Engineer: The target is the polyhydroxyalkanoic acid system protein (PHA_gran_rgn) from Aeoliella, possibly a single domain of it: MPQFNVSVPHYTTKEEASTKIRYLLEGISAKYSDKIKNLEQTFDGDRMQFSFKTLGMNVTGEGLVDDEYVTVKGNIPIAAMMFKGQIESTIKDSLVRLLKPPKA

The starting nanobody, numbered sequentially along its chain, is: EVQLVESGGGLVQAGGSLRLSCAASGSTFSRYAAGWYRQAPGKQRVVVASILTTGTPYYSNSVKGRFTISRDNAKNTVYLQMNSLKPEDTAVYYCWLMNYDYTAYWGQGTQVTVSS

Co-folded model of the target and the binder:
């Protein structure tokens, strides 16, 4: 039941954004490698599904890309609800960096 | 800083094959996601294929079944095997790497021309 949901506009093509979201959790998991364990991802076109453990708790979710937005949403255990804001902030900041156009 | 050098482009008849290589220098290649984009004349640069640090590949629909991406971390090199080439595949092909902090590095490009 408890959920996080972050949407960021991508301002590019659906195909390009779908390629980029594949790297989102590699970046996050490397940055927080002492806290994020057992990352698993599966990919189906413009959708990804993921799971990992943090602080002994399982987090699951999916990434979705449509023509305008990248959305990352998932479930957190009720015991982790106090971290929902931090989870959403981290995902949003990472998406903004990931989707930022390359410098000319 | 990472420098990228593409090679393997050229002129080929339709139905033929080419293998592109991209050698990376100056950094730990195994930590980077890698891929290939292409840009045809008058068109936007678009993704062709990519490969995660784990080796998981992605292909655009236009090249699935014809192209194969691979990486050799010992040689700091990413490859694109292009089979069953079509005139629509004519483009400049760019190698690309992405760091965990999402910094992207681009090569200068190699021309691929597929004639009928």
């Amino acid at each position: 039941m408890p959920q996080f949901n972050v949407s960021v506009p991508h301002y590019t093509t659906k195909e390009e954004a779908s390629t980029k979201i594949r790297y989102l959790l590699e970046g996050i998991s490397a940055k927080y490698s002492d806290k994020i364990k057992n990352l698993e991802q599966t990919f189906d076109g413009d959708r990804m599904q993921f799971s990992f453990k943090t602080l002994g708790m399982n987090v699951t979710g999916e990434g979705l890309v449509d023509d305008e937005y990248v959305t990352v949403k998932g479930n957190i255990p009720i015991a982790a609800m106090m971290f929902k804001g931090q989870i959403e902030s981290t995902i949003k900041d990472s998406l903004v960096r990931l989707l930022k156009p390359p410098k000319a | 800083e990472v420098q990228l050098v593409e090679s393997g482009g050229g002129l080929v008849q339709a139905g033929g094959s080419l293998r592109l290589s991209c050698a990376a220098s100056g950094s730990t290649f195994s930590r980077y996601a890698a891929g290939w984009y292409r840009q045809a004349p008058g068109k936007q640069r678009v993704v062709v294929a990519s490969i995660l640090t784990t080796g998981t590949p992605y292909y655009s629909n236009s090249v699935k079944g014809r192209f194969t991406i691979s990486r050799d971390n010992a040689k700091n090199t990413v490859y694109l095997q292009m089979n069953s080439l079509k005139p629509e595949d004519t483009a400049v092909y760019y190698c690309w790497l992405m760091n965990y902090d999402y910094t992207a590095y681009w090569g200068q490009g190699t021309q691929v021309t597929v004639s009928s």

Analyst: All structures and binding changes here are computational predictions, not experimental observations.

Engineer: In the nanobody's CDR2, Tyr58 rests against the target's Thr19 and Arg22. What does Y58F do?

Analyst: It is predicted to strengthen binding, and this mutant becomes the incumbent. Phe58 keeps target Arg22 and trades Thr19 for Phe43. Without its hydroxyl, the ring probably settles more easily against that aromatic neighbor.

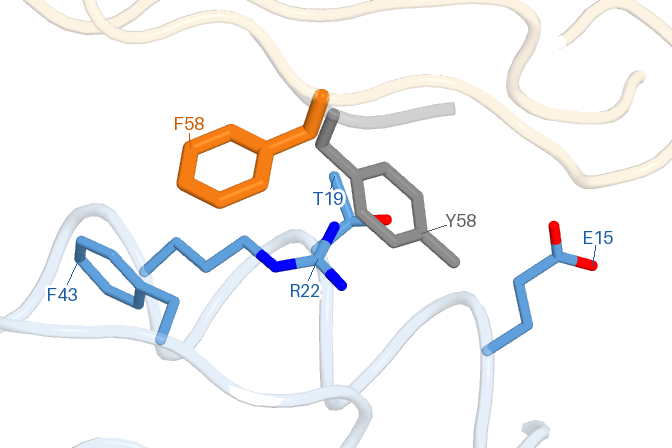
Y58F beside target Glu15, Thr19, Arg22 and Phe43, with the old side chain gray, the new one orange and target residues blue. In every panel, a dashed line is a polar contact in that particular model; the text goes by what most predictions agree on, which may be fewer bonds.

Engineer: What about Y100N in CDR3, where the tyrosine contacts target Ala30?

Analyst: Predicted binding is essentially unchanged, so the incumbent stays. Asn100 still reaches Ala30, suggesting the ring is dispensable. The nanobody's Tyr102 gains a hydrogen bond to the backbone of target Ile28, without evident benefit.

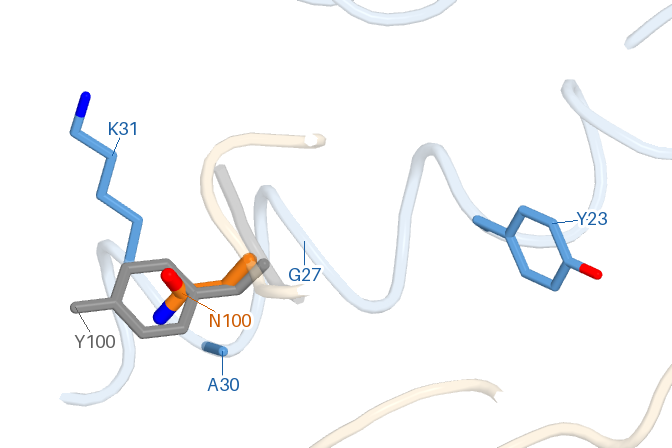
Y100N with target Tyr23, Gly27, Ala30 and Lys31.

Engineer: Tyr102 in CDR3 lies against target Tyr23, Leu24, Gly27, Ser94, Arg97 and Leu98, and hydrogen-bonds to Leu24's backbone. How does Y102V fare?

Analyst: The mutant is far less likely to bind, by the model, and is dropped. No reliable bound arrangement emerges. Valine presumably lacks the reach to span these helical residues, and it has no hydroxyl to offer.

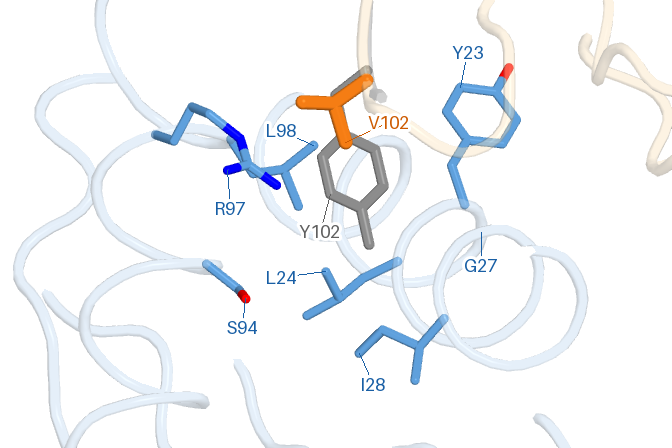
Y102V with target Tyr23, Leu24, Gly27, Ile28, Ser94, Arg97 and Leu98.

Engineer: And F58L, replacing the ring that meets target Arg22 and Phe43?

Analyst: That is predicted to weaken binding sharply, so Phe58 stays. The model cannot place the mutant with confidence. Leucine is hydrophobic too, but probably cannot substitute for a flat aromatic face.

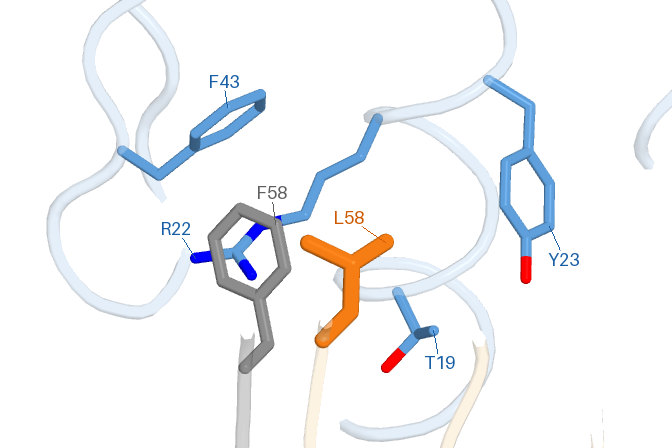
F58L with target Thr19, Arg22, Tyr23 and Phe43.

Engineer: Tyr32 in CDR1 only grazes target Tyr23. What happens with Y32L?

Analyst: Predicted binding hardly moves, and the incumbent stands. Leu32 makes no consistent target contact, so this side chain seems peripheral.

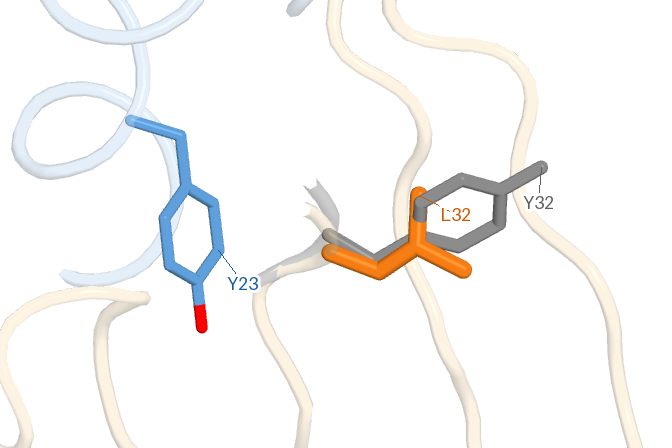
Y32L with target Tyr23.

Engineer: T54A changes a CDR2 threonine that brushes target Glu26. What follows?

Analyst: The mutant is predicted to bind more weakly and is set aside. Ala54 still brushes Glu26, and the nanobody's Tyr100 picks up target Lys31. These contacts don't explain the loss.

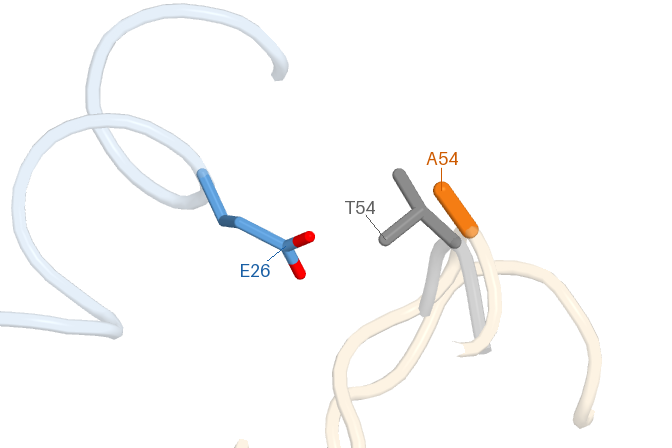
T54A with target Glu26.

Engineer: Leu52 in CDR2 nestles among target Arg22, Tyr23, Glu26 and Phe43. What about L52Q?

Analyst: It is predicted to weaken binding greatly, so leucine stays. The complex has no dependable geometry. A polar amide is probably ill suited to a spot lined by aromatic rings and the aliphatic stems of charged residues.

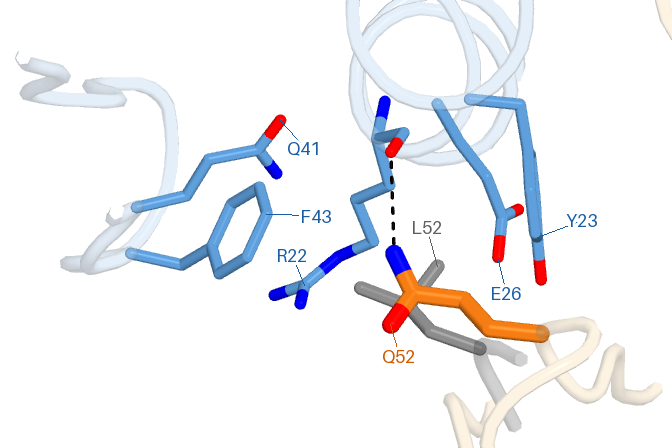
L52Q with target Arg22, Tyr23, Glu26, Gln41 and Phe43.

Engineer: A33G removes the CDR1 methyl group that sits against target Tyr23. How does that go?

Analyst: This mutant is predicted to bind much more tightly and takes over as incumbent. Gly33 scarcely contacts Tyr23, but the backbones of nanobody Ala34 and Ile51 now hydrogen-bond to it. The backbone of nanobody Asp101 also bonds to target Arg97. Removing the methyl likely lets Tyr23 sink closer to the main chain.

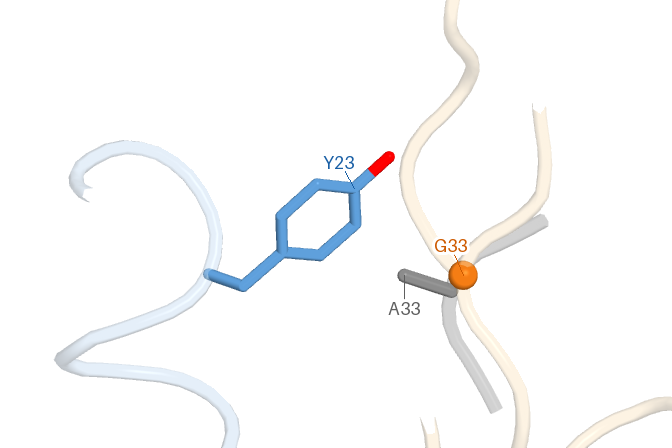
A33G with target Tyr23.

Engineer: Ser50 in CDR2 now lightly touches target Thr19, Arg22 and Tyr23. What does S50H do?

Analyst: It is predicted to strengthen binding, giving a new incumbent, Y58F/A33G/S50H. His50 presses against those same residues and hydrogen-bonds to Arg22 and Tyr23. Nanobody Ala34 and Ile51 lose their bonds to Tyr23, and Leu52 loses target Glu26. A polar ring that both fills space and forms hydrogen bonds apparently outweighs those losses.

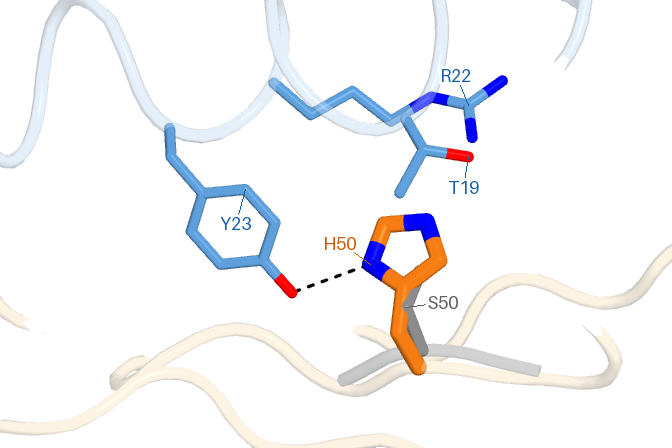
S50H with target Thr19, Arg22 and Tyr23.

Engineer: Its CDR2 neighbor Ile51 has only marginal contact with target Tyr23. And I51T?

Analyst: The mutant is about as likely to bind, by the model, so Ile51 remains. Thr51 hydrogen-bonds to Tyr23 through its backbone, which suggests the side chain matters little to recognition.

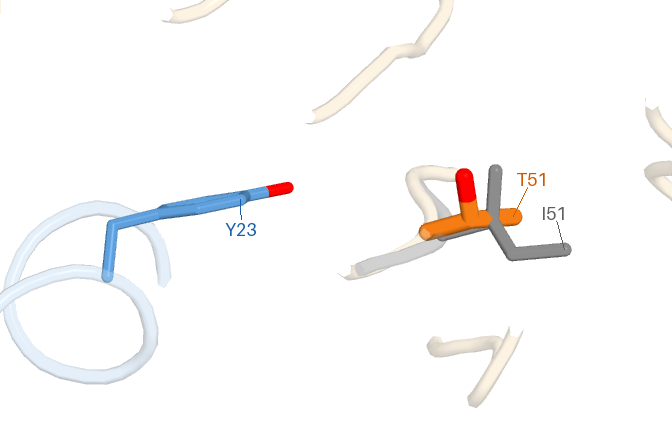
I51T with target Tyr23.

Engineer: What about L52Y, with the leucine now against target Arg22, Tyr23 and Phe43?

Analyst: It is predicted to bind far more weakly and is discarded. Tyr52 keeps Arg22 and Tyr23 and bonds to target Thr19's backbone, but loses Phe43. Despite new contacts elsewhere, nanobody His50 loses Arg22, and Thr53 loses its backbone bond to target Glu26. Taken with glutamine, this suggests the site needs a compact, nonpolar side chain.

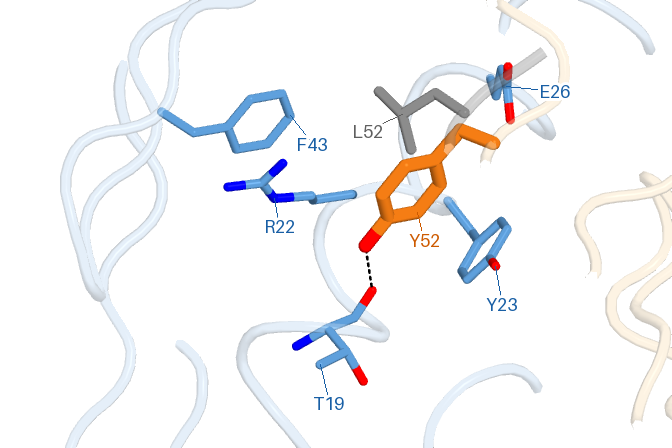
L52Y with target Thr19, Arg22, Tyr23, Glu26 and Phe43.

Engineer: Asp101 in CDR3 just skims target Arg97. How does D101N compare?

Analyst: Predicted binding stays level, and the incumbent is kept. Asn101 makes a backbone hydrogen bond to Arg97. Despite that nearby arginine, the negative charge seems unnecessary.

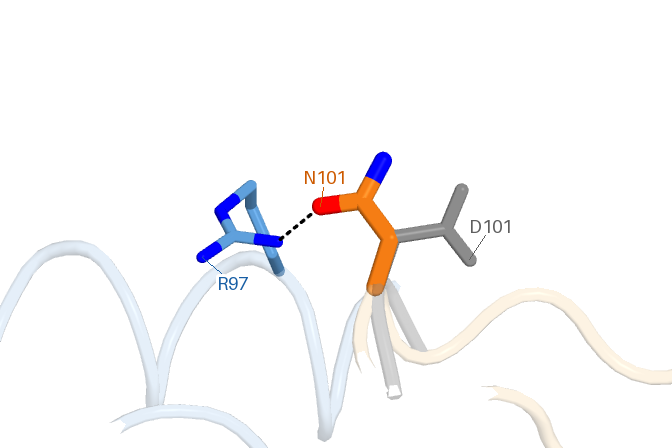
D101N with target Arg97.

Engineer: Tyr102 now hydrogen-bonds to the backbones of target Leu24 and Ile28, while contacting Leu24, Gly27, Ser94, Arg97 and Leu98. What does Y102G do?

Analyst: It is predicted to weaken binding severely, so tyrosine stays. Gly102 keeps only faint contact with Arg97 and Leu98, and a new contact between nanobody Trp106 and target Pro102 doesn't compensate. As with valine, losing the ring and hydroxyl probably removes an anchor.

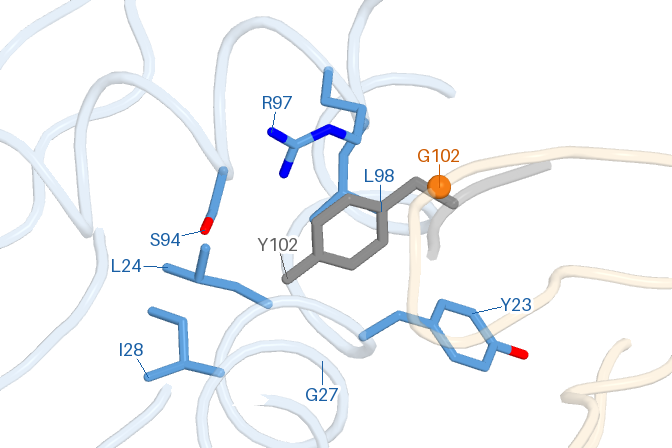
Y102G with target Tyr23, Leu24, Gly27, Ile28, Ser94, Arg97 and Leu98.

Engineer: Phe58 still meets target Arg22 and Phe43. How does F58L fare with Gly33 and His50 in place?

Analyst: Again the mutant is much less likely to bind, by the model, and is dropped. Its placement is uncertain, so those substitutions apparently cannot make up for the missing ring.

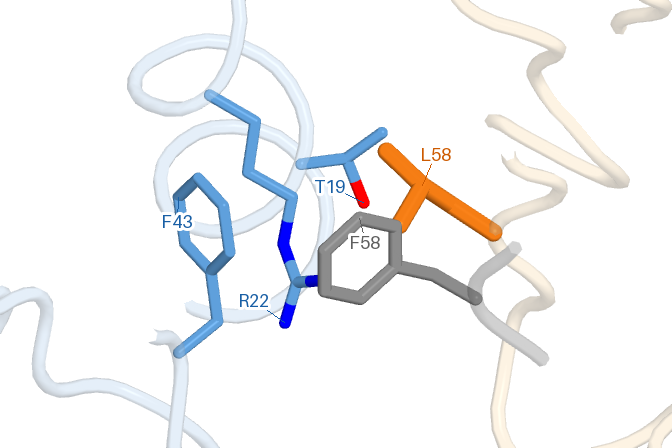
F58L with target Thr19, Arg22 and Phe43.

Engineer: And G33P, where glycine hardly touches target Tyr23?

Analyst: Binding is predicted to weaken greatly, and glycine stays. Pro33 does contact Tyr23, and nanobody Leu52 regains target Glu26. However, framework residues Tyr37 and Val47 lose their packing against target Glu16 and Glu15, respectively, and His50 loses its bond to target Arg22. Proline likely crowds the space that removing alanine's methyl opened.

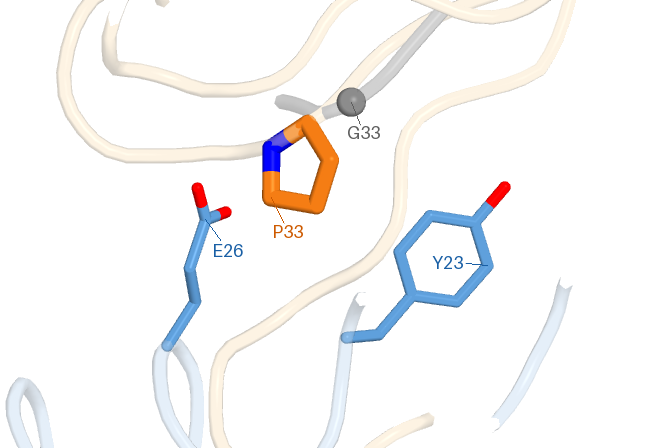
G33P with target Tyr23 and Glu26.

Engineer: Trp96 in CDR3 leans on target Tyr23. What about W96M?

Analyst: The mutant is predicted to bind much more weakly and isn't kept. Met96 only grazes Tyr23. Nanobody Tyr37 and Val47 again lose that packing, although Val47 gains target Thr19 and Leu52 regains Glu26. The broad, rigid indole probably supports Tyr23 in a way flexible methionine cannot.

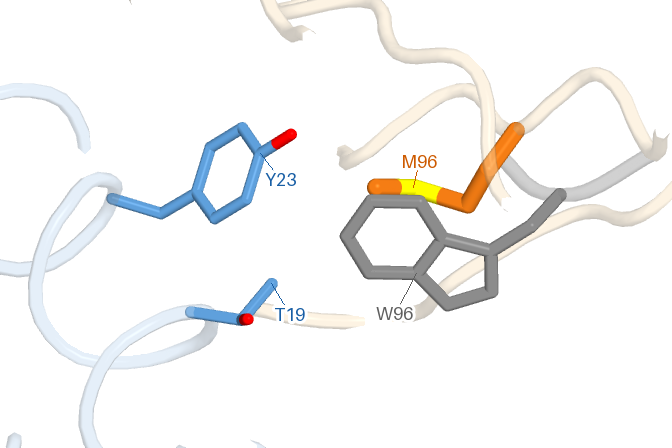
W96M with target Thr19 and Tyr23.

Engineer: What does Y100L do to the tyrosine resting on target Ala30?

Analyst: Predicted binding is much the same, so the incumbent holds. Leu100 keeps Ala30 and adds target Glu26. With asparagine also tolerated, this position seems permissive.

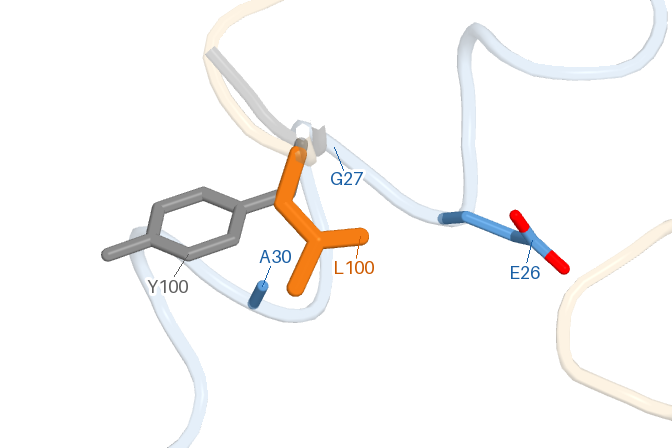
Y100L with target Glu26, Gly27 and Ala30.

Engineer: F58W enlarges the ring beside target Arg22 and Phe43. How does it do?

Analyst: By the model, this mutant is far less likely to bind, and Phe58 remains. Trp58 contacts target Glu15, Thr19 and Arg22 but leaves Phe43. Nanobody His50 loses Arg22, while Trp106 gains target Pro102. The indole seems too bulky, so ring size probably matters as well as aromaticity.

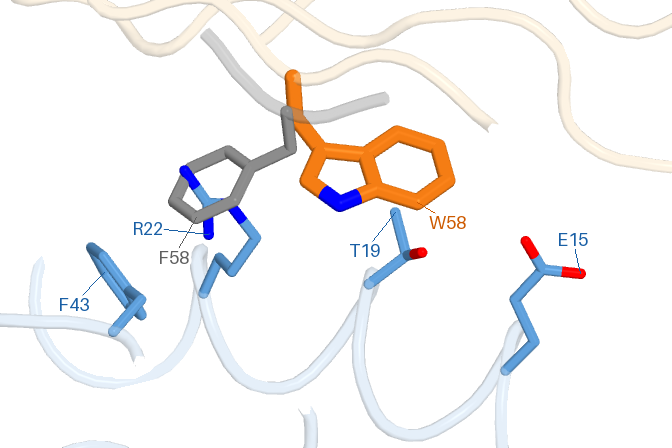
F58W with target Glu15, Thr19, Arg22 and Phe43.

Engineer: Thr53 in CDR2 sits against target Glu26, hydrogen-bonding through both side chain and backbone. What about T53K?

Analyst: It leaves predicted binding about the same and is not adopted. Lys53 still touches Glu26, but the hydrogen bonds disappear, and nanobody Leu52 loses target Arg22. Attraction between opposite charges may offset those losses, though no salt bridge appears.

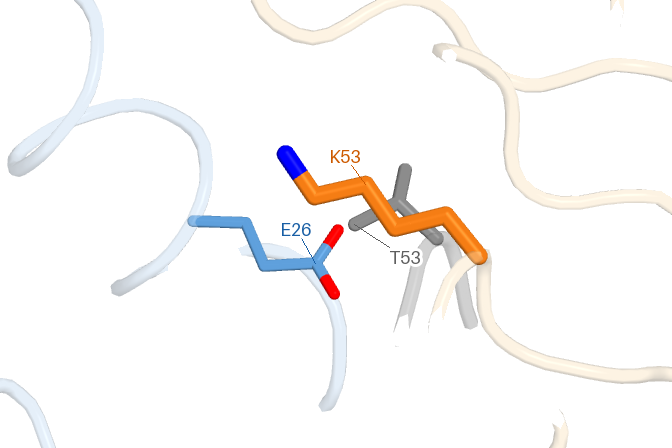
T53K with target Glu26.

Engineer: Which design is best overall?

Analyst: The incumbent, A33G/S50H/Y58F, is predicted to bind far more tightly than the starting nanobody, with a confidently modelled interface. Its sequence is: EVQLVESGGGLVQAGGSLRLSCAASGSTFSRYGAGWYRQAPGKQRVVVAHILTTGTPFYSNSVKGRFTISRDNAKNTVYLQMNSLKPEDTAVYYCWLMNYDYTAYWGQGTQVTVSS

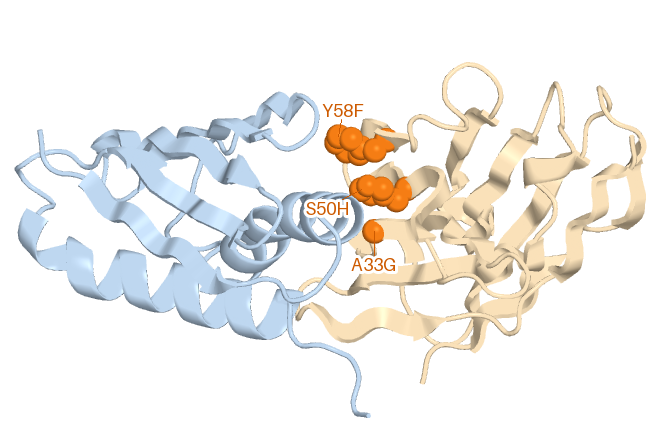
The whole final complex, with the target pale blue, the nanobody pale orange and the side chains that differ from the start as orange spheres.

Engineer: What does this target want from a binder?

Analyst: The predictions favor a close fit around the target helix bearing Arg22 and Tyr23. On the nanobody, that means glycine at 33 to leave room, tryptophan at 96 to support Tyr23, and histidine at 50 to hydrogen-bond with both target residues. Compact, nonpolar Leu52 and the plain aromatic ring of Phe58 cover target Arg22 and Phe43. Nanobody Tyr102 supplies another anchor, with its ring and hydroxyl reaching between target Leu24 and Leu98. Framework residues Tyr37 and Val47 meet target Glu16 and Glu15, though neither is varied here.

Nanobody positions 32, 51, 53, 100 and 101 tolerate the substitutions tried, while threonine is preferred over alanine at 54. The predictions argue against crowding position 33, making 52 polar or bulky, putting leucine or tryptophan at 58, and stripping the aromatic side chains from 96 or 102.